Engineer: The target is a YunC family protein from Methanogenium: MTDEKITIGGEEFVCSIIPAGPVNIVFAANDSGLVGCGAIDVTALAGFGYAAARIRPPDGHTSVATADDLMRGIIKEANPIAEEKGVRVGMTGEEALALLG

The starting binder is a nanobody, numbered sequentially along its chain: QVQLQESGGGLVQPGGSLRLSCAASGSTSNIAYFGWYRQDPGKGRELVALITTSGNTAYAGSVKGRFTISRDNAKNTVYLEMSSLKPEDTAVYYCNALVEESRDDYPRFWGQGTQVTVSS

A model of the two together, with the target as the first chain:
């Protein structure tokens, strides 16, 4: 498990990379919201009032393994709280994080 | 199909201001958002600002407080107001639009770019 700080739109996020058998569970989060890999249950997080979205891997990758994969990935689902902040399907993870910050 | 045309670039002194425009034409009804990116020679494109159809905005940390993105929905035009310009803002600025065609089809369109040069 590793944590690294990333700065998007002048706001800090902590990107966590958690080994899970053949893949990593990867997400970047701060107090305002989270963008994560496909394993993140963004609907459940809406139940806690927390903005969340999940990505598919960037082209040429089979999974999200790194913070760079997360930032270059494409949003495939956003919960209603993230949508209120402007997060939309088709955005990159970086664009979504910039809106959440 | 969406076509984007940037304008407003040029040479400006440090501390100066510029206003970039990006006019969208073609099949513009499903544009989900507009963005401005910039590219230094030898580097990749960097997000500068974005604005969604509902008016949400986001900015790169390096431009926050100095740049303002806005849009005119009636004209399908997005603007980038740039103030307090610095030499490091020198780049080709690209407008882009993300279009939502369907749940699984959200093509992205780019303009040809406009040069901004900040030099004493």

Where do they meet?

Analyst: The site runs from target Glu83 to Leu99, two helical stretches joined by a loop, with Gly9 nearby. Binder Tyr33 and Tyr37 hydrogen-bond to target Glu95, and binder Arg108 forms a salt bridge with it. CDR2 lies against target Lys85, Gly86, Ala98 and Leu99, while CDR3 covers Val89 and Gly90. These structures and every effect on binding come from a prediction model's assessment of the interface, with nothing measured.

Engineer: The first round tries S54N in CDR2. What happens?

Analyst: It ranks about the same. Binder Ser54 has no consistent contact, and the longer asparagine only grazes target Glu83 and Arg88. The starting sequence remains the working design.

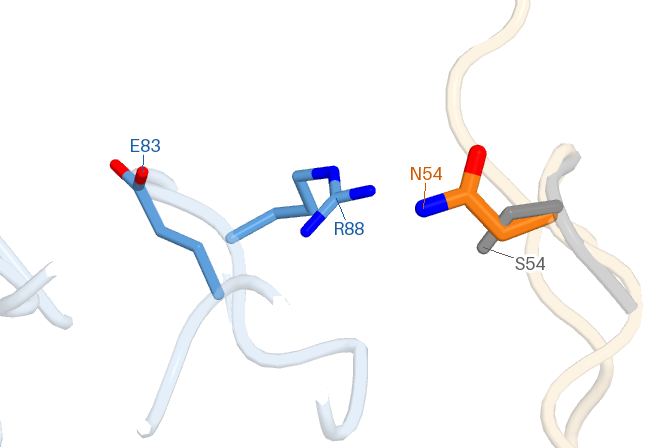
S54N is shown near target Glu83 and Arg88, with the old side chain gray, the new one orange and target residues blue. These views use one predicted model apiece and draw its polar contacts as dashes; the discussion ignores those that don't recur across predictions.

Engineer: What about R108E in CDR3?

Analyst: The modelled interaction gets far weaker, so arginine stays. The replacement puts a negative charge where binder Arg108 pairs with target Glu95. Repulsion is a likely cause, though the complex is too uncertain to assign new contacts.

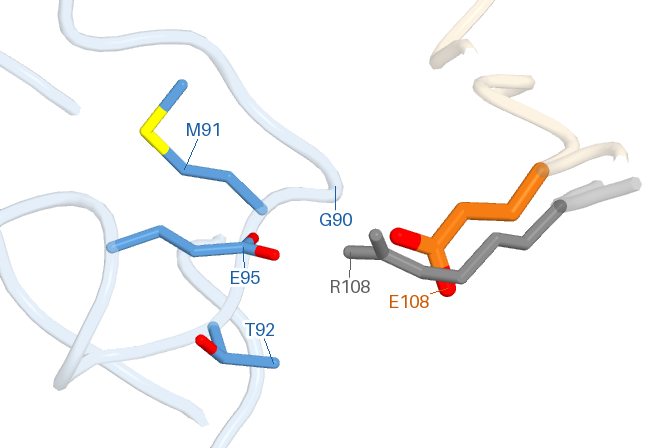
R108E is shown with target Gly90, Met91, Thr92 and Glu95.

Engineer: And T52A+E100N, in CDR2 and CDR3?

Analyst: The pair is inferior by the score and is dropped. Binder Ala52 still meets target Gly86, and Asn100 brushes Val89, where glutamate had no steady partner. Binder Ala32 gains contact with target Arg88, and Lys64 a salt bridge with Glu11, but Leu47 loses Glu95 and Asn56 loses Gly86. Neither replacement can be blamed alone.

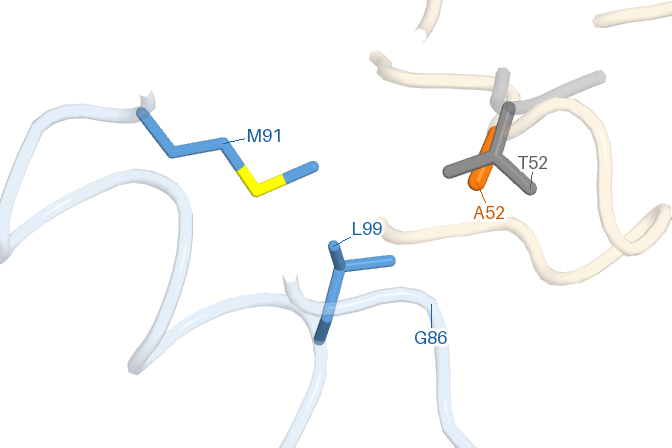
T52A is shown with target Gly86, Met91 and Leu99.

Engineer: How does N56R fare in CDR2?

Analyst: It ranks worse, so asparagine stays. Binder Asn56 rests against target Lys85 and Gly86. Arginine keeps the Lys85 contact and hydrogen-bonds to its backbone, but leaves Gly86. Its bulky tip may fit this turn less well.

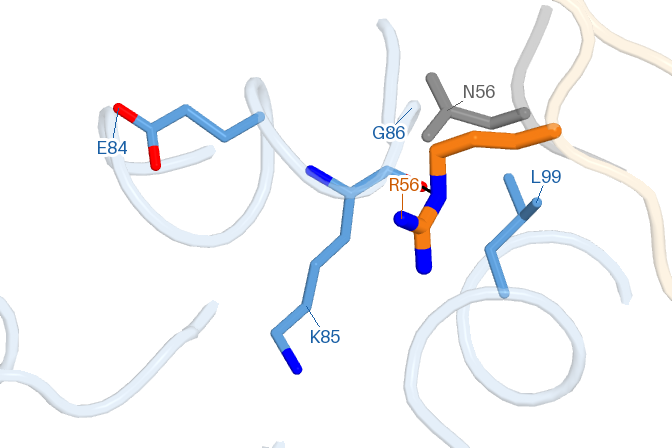
N56R is shown with target Glu84, Lys85, Gly86 and Leu99.

Engineer: What does Y106H do in CDR3?

Analyst: The ranking is essentially unchanged, and tyrosine stays. Both rings lie against target Val89 and Gly90, suggesting that a smaller, more polar ring covers this patch adequately.

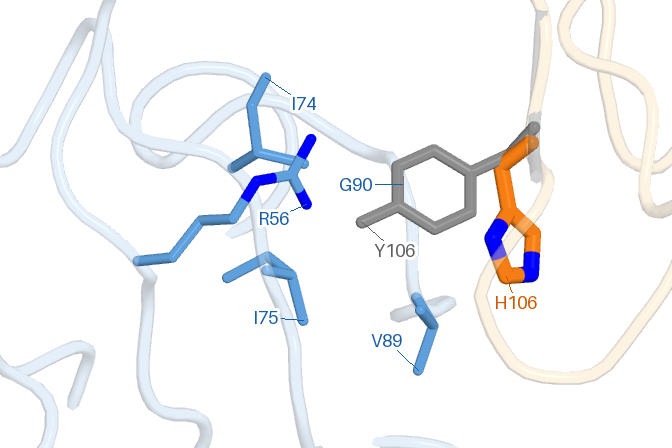
Y106H is shown with target Arg56, Ile74, Ile75, Val89 and Gly90.

Engineer: Next is T53D, in CDR2.

Analyst: That is superior by the score and becomes the working design. Binder Thr53 has no steady partner, whereas aspartate forms a salt bridge with target Arg88. Neighbouring binder Ser54 now hydrogen-bonds to the same arginine. The gain plausibly comes from giving that positive side chain a complementary charge.

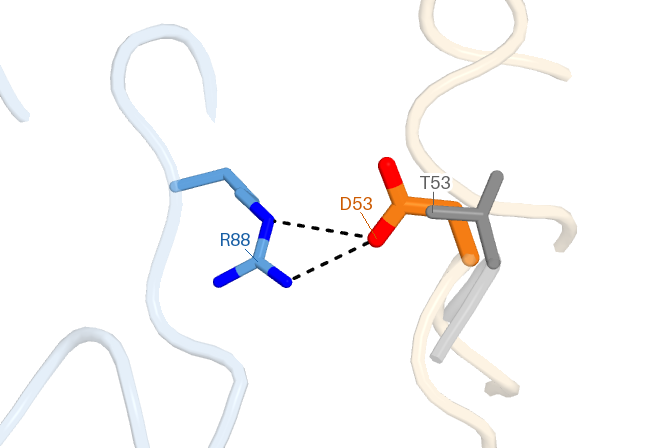
T53D is shown with target Arg88.

Engineer: With Asp53 in place, what about A58V in CDR2?

Analyst: It ranks far worse and is discarded. Valine touches target Ala98 and Leu99 just as alanine does, but binder Asn56 loses Gly86 and Tyr106 loses Gly90. The branched side chain may be too large for this close approach, nudging other parts of the binder away.

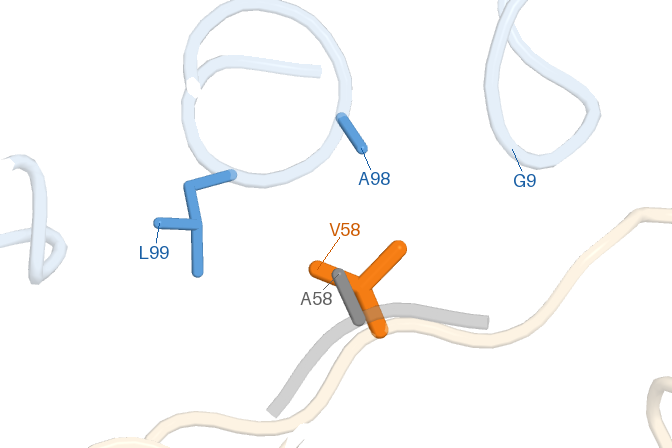
A58V is shown with target Gly9, Ala98 and Leu99.

Engineer: And its neighbour, with T57N?

Analyst: There is no real change in rank, so threonine stays. Either side chain only skims target Leu99. Binder Tyr106 loses its contact with target Gly90, without an evident cost.

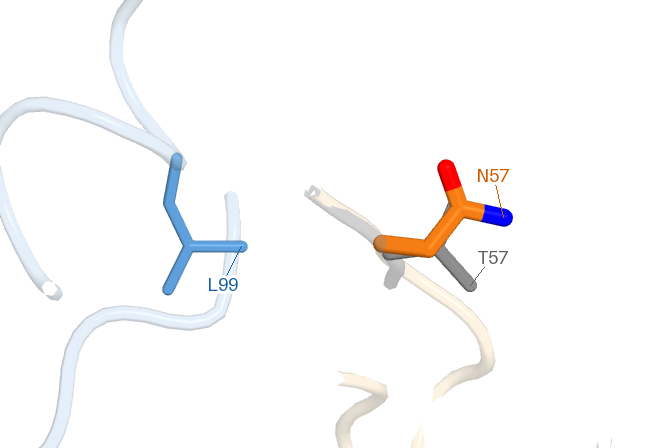
T57N is shown with target Leu99.

Engineer: This round combines T52Y+D53W in CDR2.

Analyst: The result is far inferior by the score, and neither is kept. In the working design, binder Thr52 sits against target Gly86 and Leu99, and Asp53 pairs with Arg88. Two large aromatics remove that charge and may crowd the loop, but the variant has no reliable placement from which to read contacts.

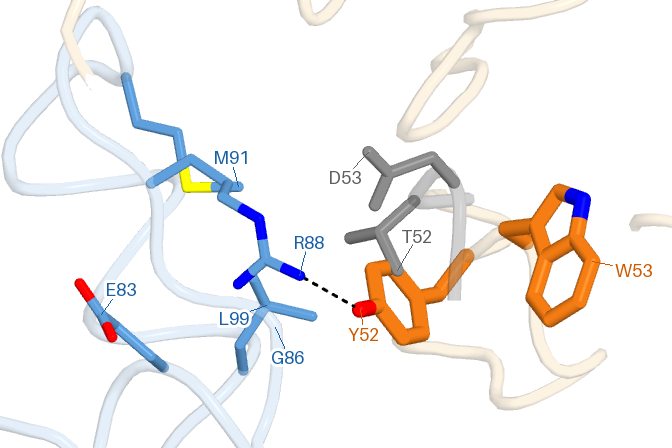
T52Y+D53W is shown with target Glu83, Gly86, Arg88, Met91 and Leu99.

Engineer: What about Y33W+D53N, in CDR1 and CDR2?

Analyst: The modelled interaction becomes much weaker, and the pair is dropped. Binder Trp33 still contacts target Met91 and Glu95 but lacks tyrosine's hydrogen bond to Glu95. Neutral Asn53 hardly reaches target Arg88, and Ser54 loses its bond there too. A new bond from binder Asn56 to the Lys85 backbone does not compensate. Losing the salt bridge probably contributes, though the two replacements cannot be separated.

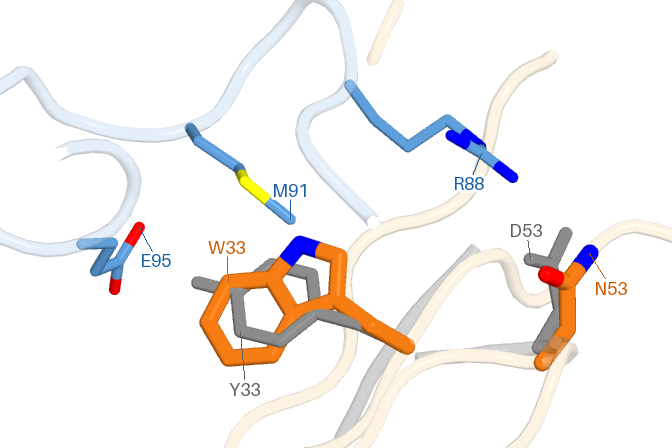
Y33W+D53N is shown with target Arg88, Met91 and Glu95.

Engineer: How does R108N compare?

Analyst: It ranks worse, so arginine is retained. The short, neutral asparagine has no steady contact in place of the salt bridge to target Glu95, and binder Leu98 loses its contact with Met91. Simply avoiding a negative charge here seems insufficient.

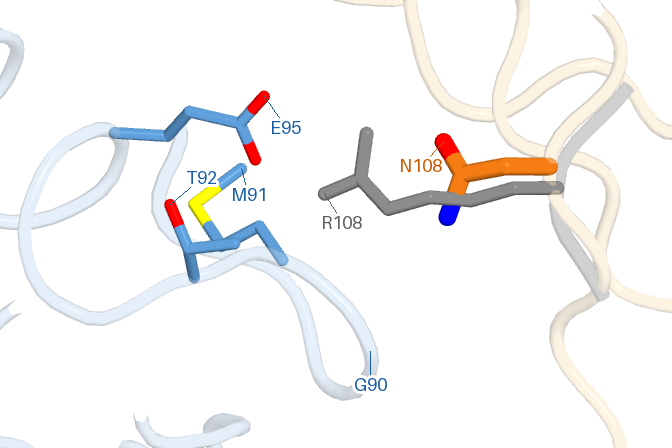
R108N is shown with target Gly90, Met91, Thr92 and Glu95.

Engineer: S54N returns, now beside Asp53. What is the outcome?

Analyst: This time the modelled interaction gets stronger, and Asn54 joins the working design. Binder Ser54's hydrogen bond to target Arg88 gives way to bonds from asparagine to the backbone of Glu83 and Glu84. The same replacement makes no difference beside Thr53, so the Asp53 salt bridge may hold the loop where the amide can reach the end of that helix.

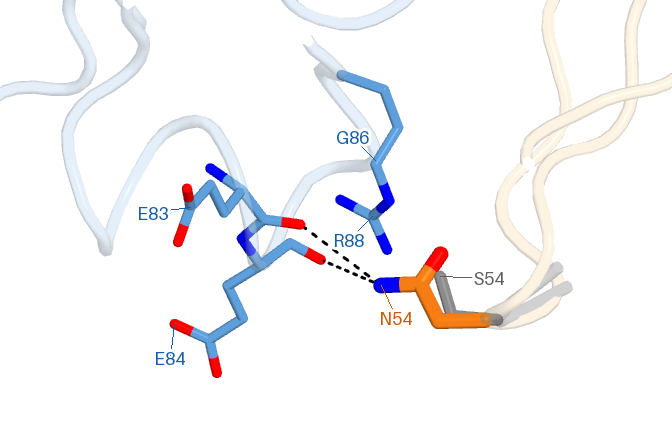
S54N is shown with target Glu83, Glu84, Gly86 and Arg88.

Engineer: What does R108S do on that background?

Analyst: By the score it is far inferior, and it is rejected. Binder Arg108 now both pairs with target Glu95 and hydrogen-bonds to the Gly90 backbone, while little serine holds neither. Binder Leu47 also loses Glu95, and Leu98 loses Met91, suggesting that the arginine steadies the surrounding interface.

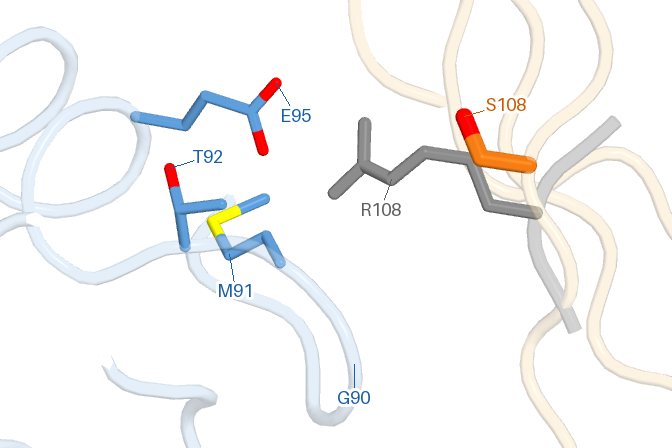
R108S is shown with target Gly90, Met91, Thr92 and Glu95.

Engineer: And R108N, this time with Asn54 present?

Analyst: It ranks far worse, so Arg108 stays. Asparagine again finds no steady partner. The arginine's additional bond to the target Gly90 backbone may explain why removing it costs more here than in the earlier round.

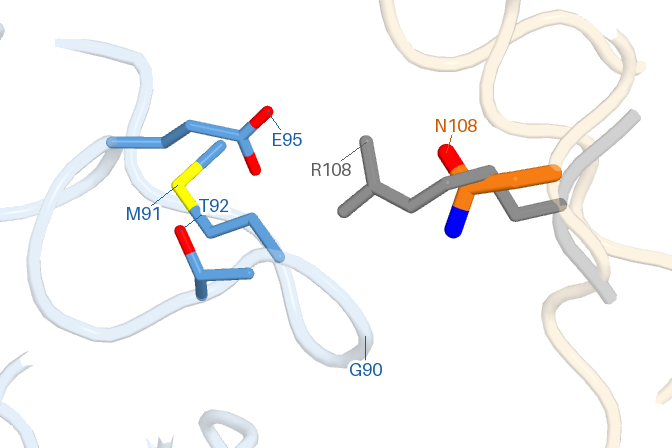
R108N is shown beside target Gly90, Met91, Thr92 and Glu95.

Engineer: Elsewhere in CDR3, what about R103Q?

Analyst: The modelled interaction weakens, and the replacement is dropped. Binder Arg103 only grazes target Val89, glutamine has no consistent contact, and binder Asn56 actually gains a bond to the Gly86 backbone. These contacts do not explain the decline.

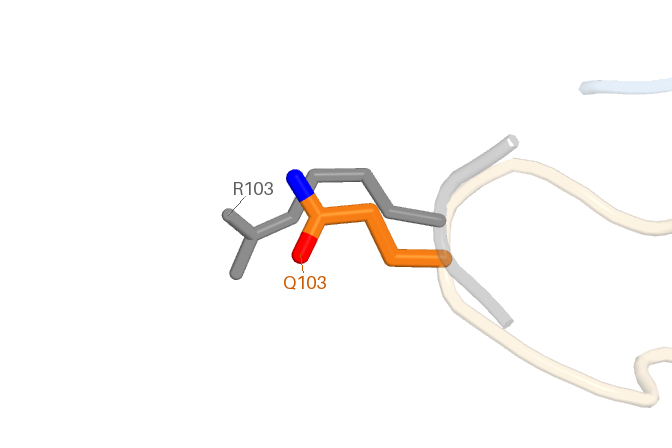
R103Q is shown, with no target residue close enough to draw.

Engineer: Then L98H+R103V, both in CDR3?

Analyst: Together they rank worse and are set aside. Binder Leu98 touches target Gly90 and Met91, but the more polar histidine keeps only Gly90. Binder Val103 makes no steady contact, and Asn54 loses its bond to the Glu83 backbone. Leucine may suit the methionine better, but replacing Arg103 alone can also hurt, so the blame is unresolved.

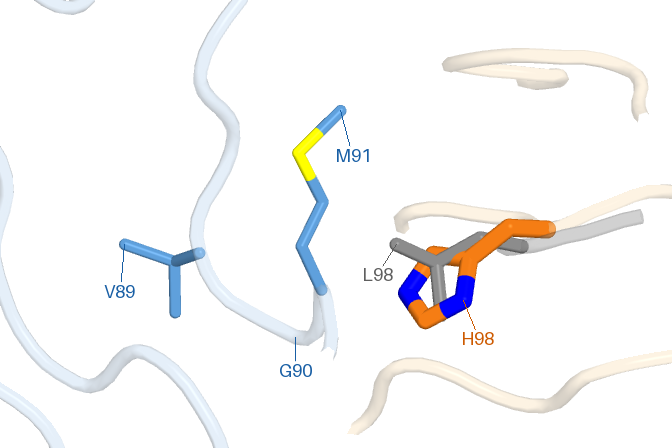
L98H is shown with target Val89, Gly90 and Met91.

Engineer: How about Y33M+N56K, in CDR1 and CDR2?

Analyst: The pair is superior by the score, and both enter the working design. Binder Met33 keeps contact with target Met91 and Glu95, giving up tyrosine's hydrogen bond. Lys56 retains both Lys85 and Gly86, unlike the earlier arginine, and binder Asn54 gains a hydrogen bond to target Arg88. Flexible side chains may settle more comfortably here, but neither replacement can take the credit alone.

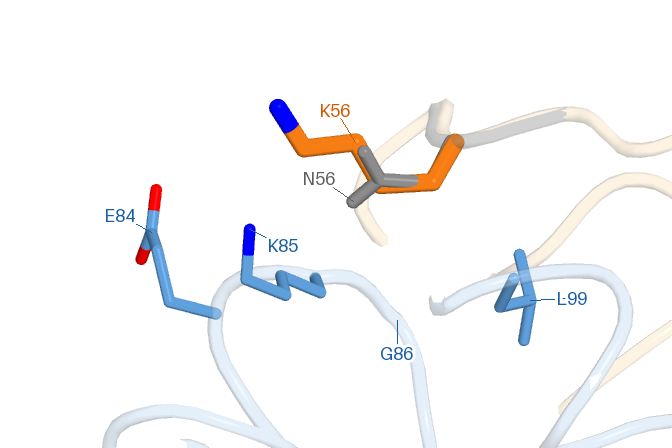
N56K is shown with target Glu84, Lys85, Gly86 and Leu99.

Engineer: What comes of Y59K in CDR2?

Analyst: The ranking holds level, and tyrosine stays. Both side chains make only glancing contact with target Gly9, which fits a position at the edge of the interface.

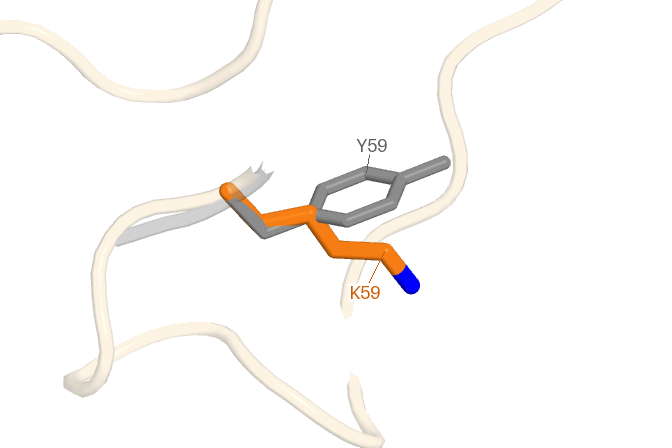
Y59K is shown, with no target residue near enough to draw.

Engineer: And T52Y on its own?

Analyst: It ranks worse and is not kept. Where binder Thr52 touches target Gly86 and Leu99, tyrosine reaches Met91 and Leu99 and bonds to the Glu95 backbone, and the whole binder shifts. Binder Leu47 gains contact with Glu94, while Asn54 and Lys56 bond to the backbone of Lys85 and Ala98, respectively. However, binder Ala32 loses Arg88, Met33 loses Met91 and Leu50 loses Leu99. The ring seems to make room for itself at the expense of existing packing.

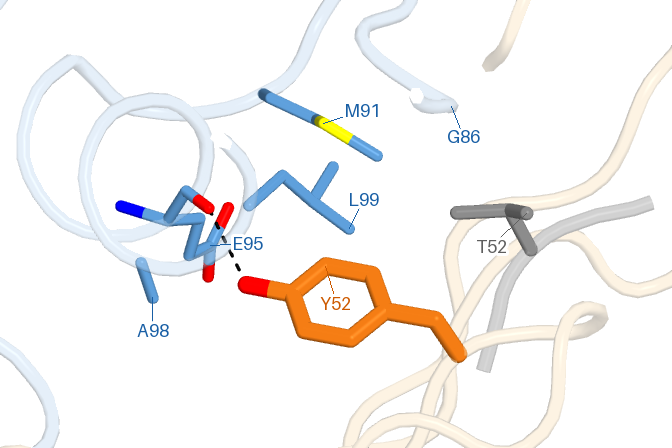
T52Y is shown with target Gly86, Met91, Glu95, Ala98 and Leu99.

Engineer: Which design is best overall?

Analyst: The one carrying Y33M+T53D+S54N+N56K, which ranks far better than the start and has a confidently predicted interface: QVQLQESGGGLVQPGGSLRLSCAASGSTSNIAMFGWYRQDPGKGRELVALITDNGKTAYAGSVKGRFTISRDNAKNTVYLEMSSLKPEDTAVYYCNALVEESRDDYPRFWGQGTQVTVSS

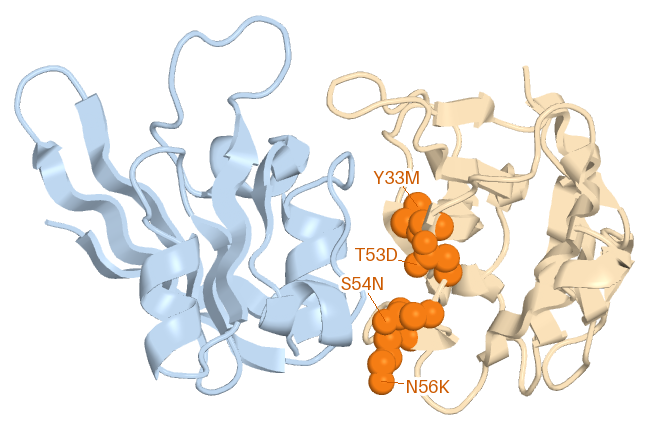
The whole final complex is shown with the target pale blue, the binder pale orange and the side chains that differ from the start as orange spheres.

Engineer: So what does this target want from a binder?

Analyst: The predictions favor complementary charges at two points: binder Arg108 against target Glu95, and binder Asp53 against target Arg88. With that aspartate present, they favor asparagine at binder position 54, bonding to the backbone of target Glu83 and Glu84.

Around those anchors, they favor close packing without excess bulk. Binder Thr52 and Ala58 fit against target Leu99, binder Leu98 meets Gly90 and Met91, and Met33 and Lys56 are favored as a pair. Binder Tyr37, Leu47 and Leu50 surround target Glu95, though none is varied here. Binder positions 57, 59 and 106 tolerate the replacements tried, while Arg103 is worth keeping for reasons the contacts leave unclear.

The predictions argue against an acidic or short neutral residue at binder position 108, giving up the charge at 53, tyrosine at 52, arginine at 56 and valine at 58. A new hydrogen bond is no guarantee of a better rank when existing packing is lost with it.